# Designing a minibinder against RecX

This site on the regulatory protein RecX, from Bifidobacteriaceae, posed a problem of mixed chemistry: hydrophobic side chains and exposed backbone lay among many arginines and lysines. A binder had to cover nonpolar surface while accommodating the positive charges beside it.

Target sequence: MISVENFLRSHKPVNSSSGNKKSIKQVDTSKANDFDSCKEAALRILDYAARSSYDLKNRLLIKGYEENTVDTVVNRLEELHLIDDKRYIQTFIQSCASRMLGEHATRVELQRKGIPLTVSSPLLQEARENGVFEEAAWQLGRKVASRTRNLDLLVRKRRFFSAGARKGHDLSVIKEIYEELFTNNEE

Starting binder, 69 residues in four helices: SLEEKVEEFEKLLEENPLFGFFYDELIKNGASEEEALSIAIRFAEIDDEESDEEEVEEVDREFKKFFEN

Co-folded model of the target and the binder:
């Protein structure tokens, strides 16, 4: 059989693949406005992983909680410092930099997390001014230089610029590092 | 098609303008517009660490071809 999900179009959103599907349990309508019910759900979500307020709100709305109740709960959790979007984004940026990602790639990943540009852009600018992305680019450069040391310079250039592009680094930063690590005769 | 390649390359440029470096250098060194697009997109598709070594080496040879003369 082409799994049971394919021949059942009776036509409700049933978990059609075996194994890893999860049903999203809807909250009872009598609890959709209940602060304590919503707060308990929020705390369980946060116990699993750190979240931005945007992700947490979306998860609570999907569960069926009313928007005003969700907003009140999330605001309270921010007051208690159980959610801190600035710290979440700063930690996320550092995580991207540890993977040698540049500013362009980091911006894309923050957008995929549902964080508005108005919120993320100042923090990305702060990280840029603090040298976070430049340091990540230098780490990438040292890695590529080591891996390509036996290759001719044109190949090393192609490989470094390709890696820099794929990791989301600025051209000006990649050019500077290329000149210092690949063309400098001091080594 | 050419039109599809133009659209694909424009998306790459929106994500990182650095992909334009390859196109510009290829044009400077005599590639046609269609050639430069095809090669620049291929550079973006190749992951030097994970792609087949023969494909990576072919891309290296293609790059060198335009810059040795």

All structures and differences in binding came from computation, and none was measured. Each round tested changes against the best design so far, called the reference, which at first was the starting binder.

## Helix 2 and the acidic loop

Round 1 made Phe21Ile/Asp48Tyr. The binder's Phe21, in helix 2, had rested on target Phe161 and Leu171, while Asp48, in the acidic loop after helix 3, had formed a salt bridge with target Arg158 and touched Arg159. Versus the reference, the pair was predicted to bind far worse and was dropped. The binder shifted, Ile21 reached only Phe161, and Tyr48 hydrogen-bonded to Arg158 in place of the salt bridge. Lost packing, lost charge or tyrosine's bulk could each have contributed.

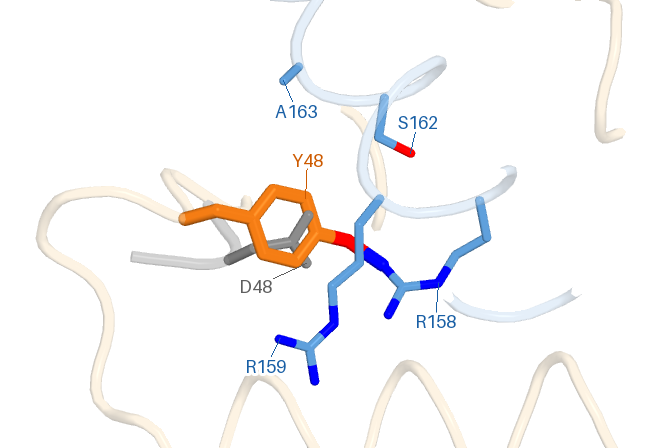
Asp48Tyr near target Arg158, Arg159 and Ser162, with the old side chain gray, the new one orange and target residues blue. In every panel, a dashed line is a polar contact in that particular model; only those that persist from model to model count as bonds in the text.

Round 2 tried Leu18Ile/Asp48Tyr. Besides the same loop aspartate, this replaced a helix 2 leucine nestled against target Gly164, Ala165, Leu171 and Ile174. All told, the variant was expected to bind far more weakly and was discarded. No reliable binding arrangement emerged. Isoleucine branches closer to the backbone than leucine and may have fitted poorly, but Tyr48 could equally have been responsible.

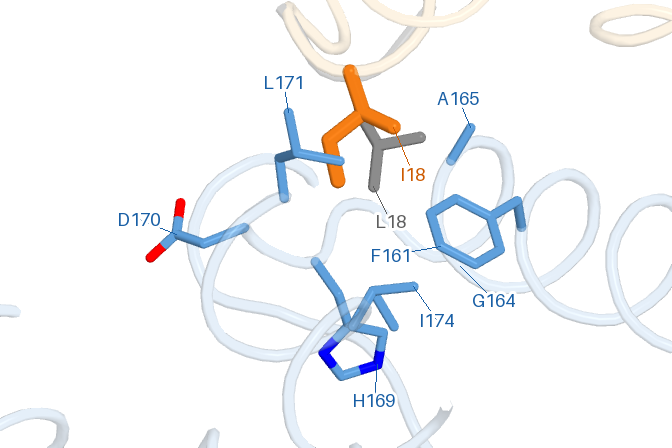
Leu18Ile, overlaid on the reference pose, near target Gly164, Ala165, Leu171 and Ile174.

Round 3 introduced Pro17Gln/Phe22Ser in helix 2. The binder's Pro17 had touched target His104, and Phe22 had covered target Phe161 and Ser162. The result was a large predicted loss of affinity, so the reference stayed. The variant could not be placed with confidence. A small, polar serine would plausibly leave Phe161 uncovered, although losing the rigid proline might also have mattered.

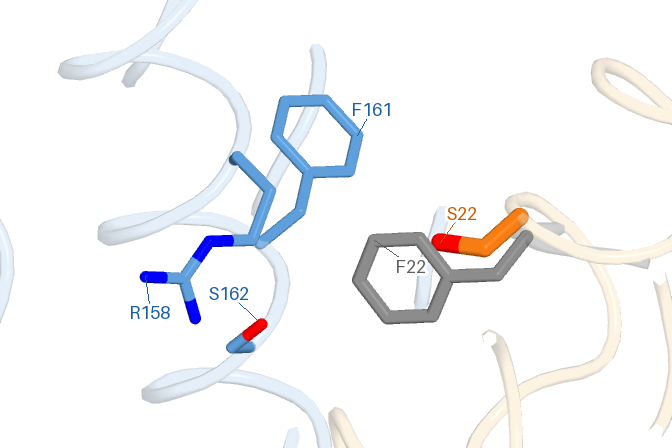
Phe22Ser, overlaid on the reference pose, beside target Arg158, Phe161 and Ser162.

Round 4 made Asp48Asn/Glu49Arg, replacing loop residues that had formed salt bridges with target Arg158 and with target Lys143 and Arg147, respectively. Against the reference, modelled binding was about equal, and the pair was not adopted. Asn48 hydrogen-bonded to Arg158 and the backbone of Arg159, while Arg49 sat near the like charges of Lys143 and Arg147. These salt bridges therefore seemed dispensable, perhaps because water competes for exposed charges and asparagine preserves aspartate's shape.

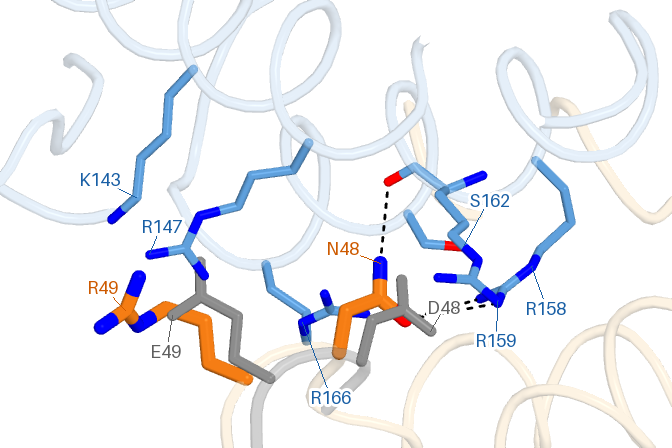
Asp48Asn/Glu49Arg among target Lys143, Arg147, Arg158 and Arg159.

Round 5 combined Pro17Met/Asp47Glu. The binder's proline had contacted target His104, and Asp47, in the acidic loop, had paired with target Arg166. Overall, the variant was computed to bind much more weakly and was set aside. It had no dependable pose to inspect. Proline may have helped organize the start of helix 2, or the longer glutamate may have misplaced its charge.

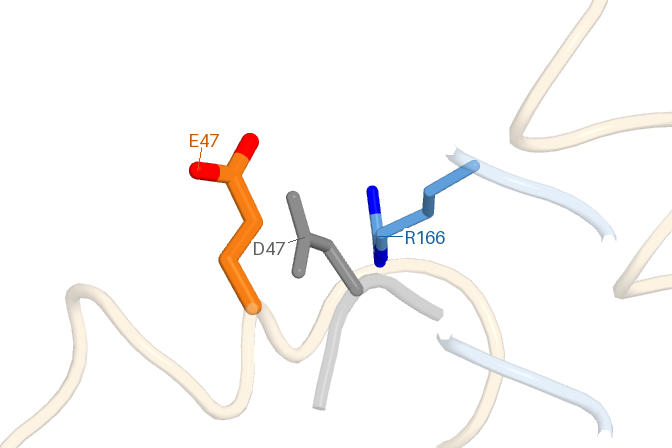
Asp47Glu beside target Arg166.

## The loops and their neighbours

Round 6 tested Asn16Ala/Asp48Pro. The binder's Asn16, just before helix 2, had lain against target His104 and Gly168 and hydrogen-bonded to the backbone of Ala165 and His169; Asp48 had bridged to target Arg158. Predicted affinity fell, and neither change was kept. Ala16 only grazed the target, and Pro48 retained just the Arg159 contact. Neither side chain could hydrogen-bond, which probably outweighed new contacts elsewhere, including a salt bridge from binder Glu15 to target Arg112.

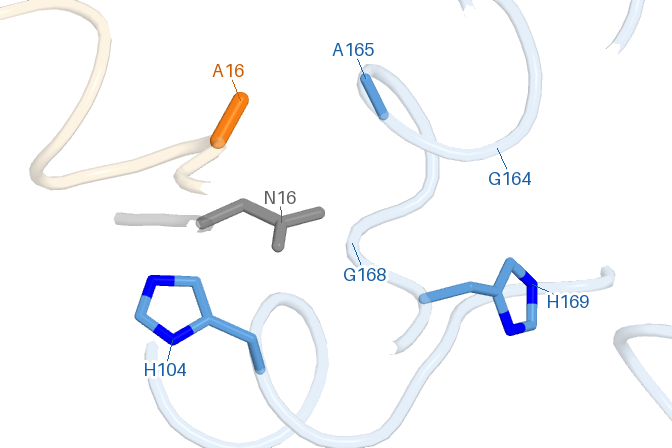
Asn16Ala near target His104, Ala165, Gly168 and His169.

Round 7 made the single change Ile46Tyr, at a binder loop position that had only brushed target Arg166. Compared with the reference, it was predicted to bind worse and was rejected. The backbone of Tyr46 gained a hydrogen bond to Arg166, so the contacts did not explain the loss.

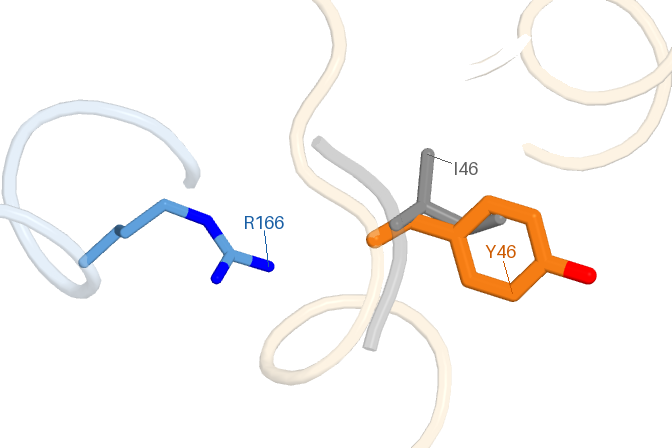
Ile46Tyr next to target Arg166.

Round 8 paired Asp48Tyr/Phe63Glu. The binder's Asp48 had bridged to target Arg158, and Phe63, in helix 4, had leaned on that arginine and on target Leu154. Taken together, the changes were expected to weaken binding greatly and were abandoned. No convincing complex was found. Glutamate might suit an arginine, but would be a poor cover for leucine. Tyr48 had now appeared in three poor variants, though never alone.

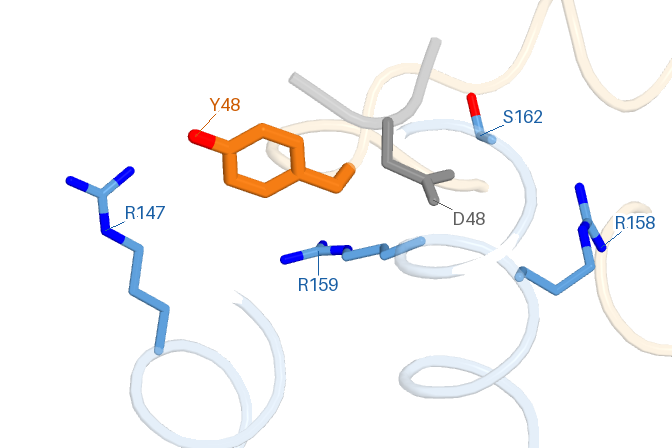
Asp48Tyr amid target Arg147, Arg158, Arg159 and Ser162.

Round 9 tried Ile46Val, again replacing the binder isoleucine that skimmed target Arg166. Predicted affinity was essentially level, and the reference stood. Val46 made the same marginal contact. Alongside the tyrosine result, this suggested that the loop suited a compact, branched side chain there.

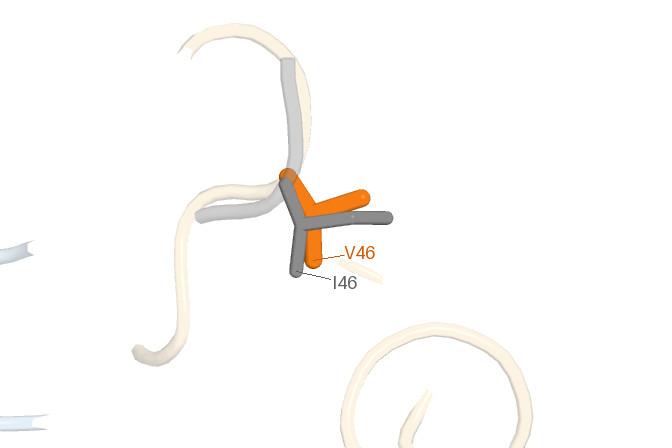
Ile46Val, with no target residue close enough to be drawn.

## Helix 4 and the surface around target Arg158

Round 10 made Phe22Leu/Val59Leu. The binder's Phe22 had contacted target Phe161 and Ser162, and Val59, in helix 4, had touched target Arg158. Versus the reference, the pair was predicted to bind better and became the new reference. Leu22 kept Phe161, Leu59 kept Arg158, and binder Phe43 now reached Ser162. Unlike serine, leucine at 22 preserved nonpolar cover, while leucine at 59 favors a helix more than valine does. Either could have supplied the gain.

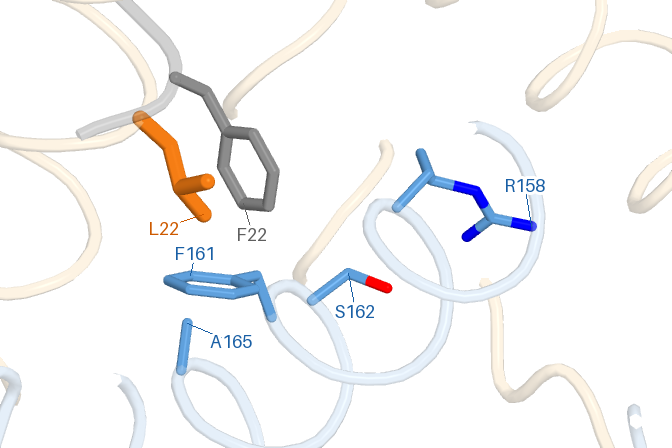
Phe22Leu near target Arg158, Phe161, Ser162 and Ala165.

Round 11 added Val6Arg/Phe63Tyr. The binder's Val6, in helix 1, had no lasting target contact, whereas Phe63 had lain against target Leu154 and Arg158. All told, the variant was computed to bind more strongly, and both changes were carried forward. Arg6 made no steady contact either, Tyr63 rested on Arg158, and binder Glu25 gained a salt bridge with target Lys157. Tyrosine kept the ring that glutamate lacked, which may suit arginine's flat guanidinium group, but its share of the gain was unresolved.

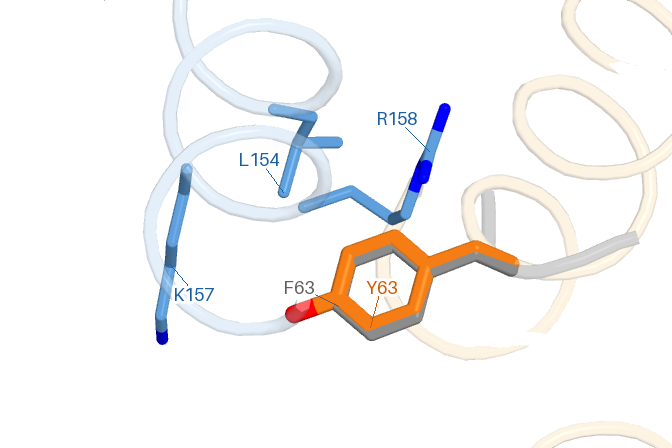
Phe63Tyr beside target Leu154, Lys157 and Arg158.

Round 12 introduced Asp60Ala/Lys64Ile in helix 4. The binder's Asp60 had formed salt bridges with target Arg158 and Arg159, and Lys64 with target Asp152. Both had touched target Val155, and the lysine also Leu154. Predicted affinity dropped sharply, and the pair was discarded. The binder took a different pose, with Ala60 on Arg158 and Ile64 on Lys157, Arg158 and Phe161. The lost charge pairs had probably helped position the helix.

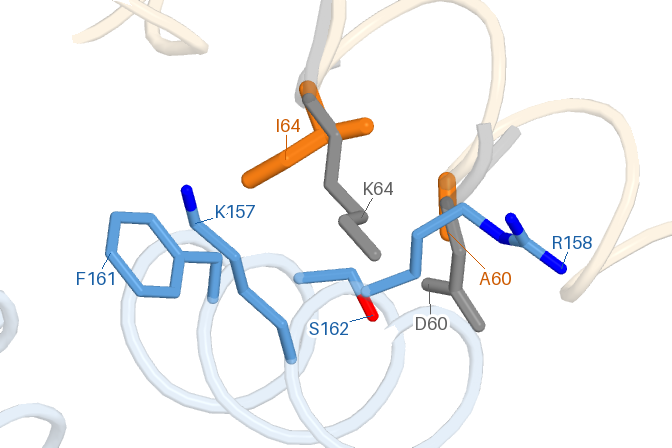
Asp60Ala/Lys64Ile near target Lys157, Arg158 and Phe161, with the old binder overlaid on the new pose.

Round 13 tested Lys64Ile alone, removing the binder lysine that met target Asp152, Leu154 and Val155. Relative to the reference, it was expected to bind far worse and was not kept. The pose again differed, with Ile64 against Arg158 and Phe161. This change thus sufficed for a large loss, leaving Asp60's importance open. Lysine apparently suited the spot by offering both a nonpolar stem for the leucine and valine and a charged tip for the aspartate.

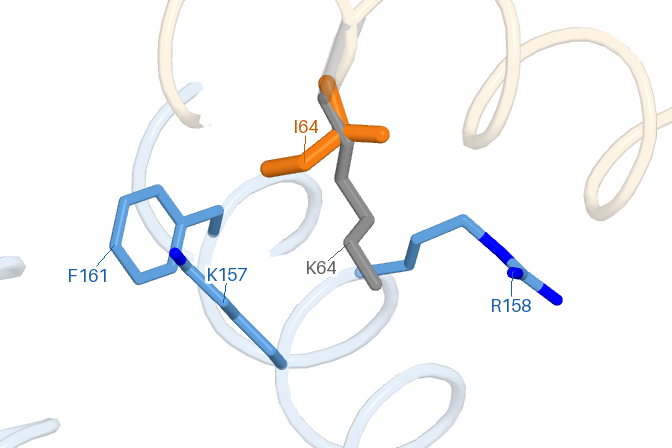
Lys64Ile near target Lys157, Arg158 and Phe161, with the old binder overlaid on the new pose.

## Around target Ala165 and Gly168

Round 14 made Leu18Lys/Leu59Ala. In the reference, the binder's Leu18 had sat against target Gly164, Ala165 and Leu171, and Leu59 against target Arg158. Altogether, the variant was modelled as binding far more weakly and was dropped. Its position on the target was too uncertain to interpret. Lysine would bring charge into a snug nonpolar site and alanine would offer Arg158 less surface, so either might have hurt.

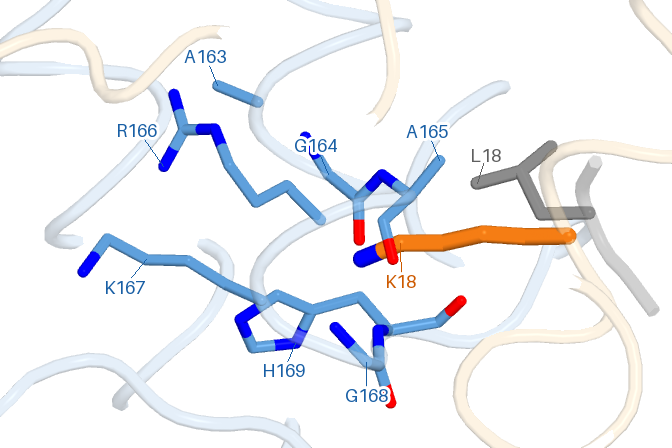
Leu18Lys, overlaid on the reference pose, near target Gly164, Ala165 and Arg166.

Round 15 tried Glu15Tyr at the end of binder helix 1, where the glutamate had scarcely reached target His104 and Val108. Predicted affinity rose, and the variant became the reference. Tyr15 lay against target Phe7, Leu8, His104, Ala105, Val108, Arg166 and Gly168, and hydrogen-bonded to the backbone of the last two. Binder Glu8, Leu12 and Glu45 also gained contacts with the target's N-terminal helix. The ring probably filled a largely nonpolar hollow while its hydroxyl found backbone partners.

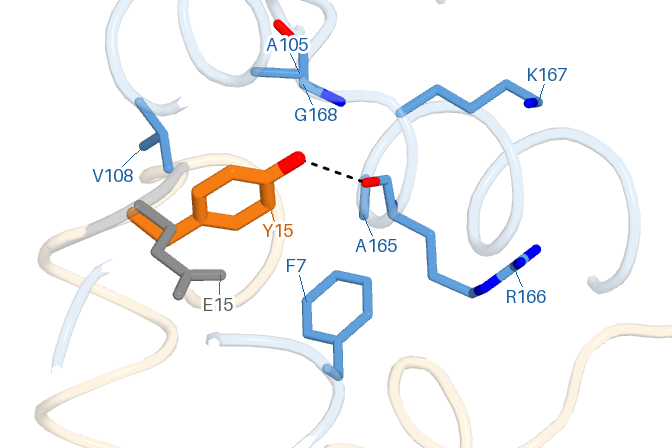
Glu15Tyr among target Phe7, Ala105, Val108, Arg166 and Gly168.

## What the target wanted from a binder

The best design carried Val6Arg/Glu15Tyr/Phe22Leu/Val59Leu/Phe63Tyr. It had a confidently modelled interface and was predicted to bind far better than the starting binder.

Final sequence: SLEEKREEFEKLLEYNPLFGFLYDELIKNGASEEEALSIAIRFAEIDDEESDEEEVEELDREYKKFFEN

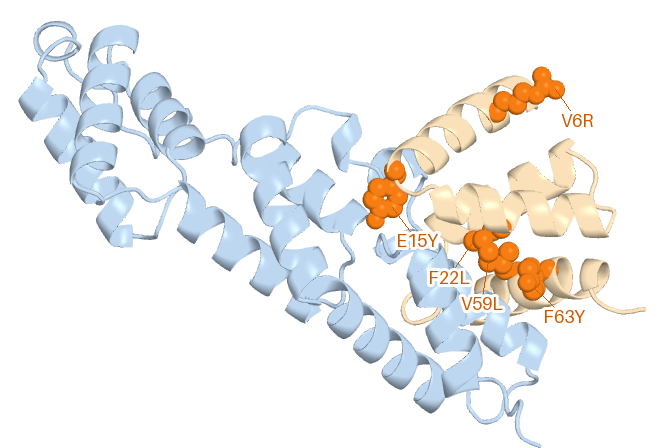
The final complex, with the target pale blue, the binder pale orange and side chains that differ from the start as orange spheres.

Single changes gave the clearest guidance. The predictions favored tyrosine at binder position 15, combining ring packing with backbone hydrogen bonds, and lysine at 64, spanning target Leu154, Val155 and Asp152. They preferred isoleucine or valine to tyrosine at 46.

Less certainly, since these changes came in pairs, they favored keeping the binder's Asn16 for its hydrogen bonds and Pro17 at the start of helix 2. Nonpolar Leu18, Phe21 and Leu22 covered the target's patch around Phe161, Ala165 and Leu171, while binder Leu59, Asp60 and an aromatic ring at 63 surrounded target Arg158. In the acidic loop, Asp47 was worth retaining, position 48 suited aspartate or asparagine, and the charge at 49 appeared negotiable.

The predictions argued against isoleucine at binder position 64 and, more tentatively, against tyrosine or proline at 48 and lysine, serine or glutamate in place of the packing residues at 18, 22 and 63, respectively.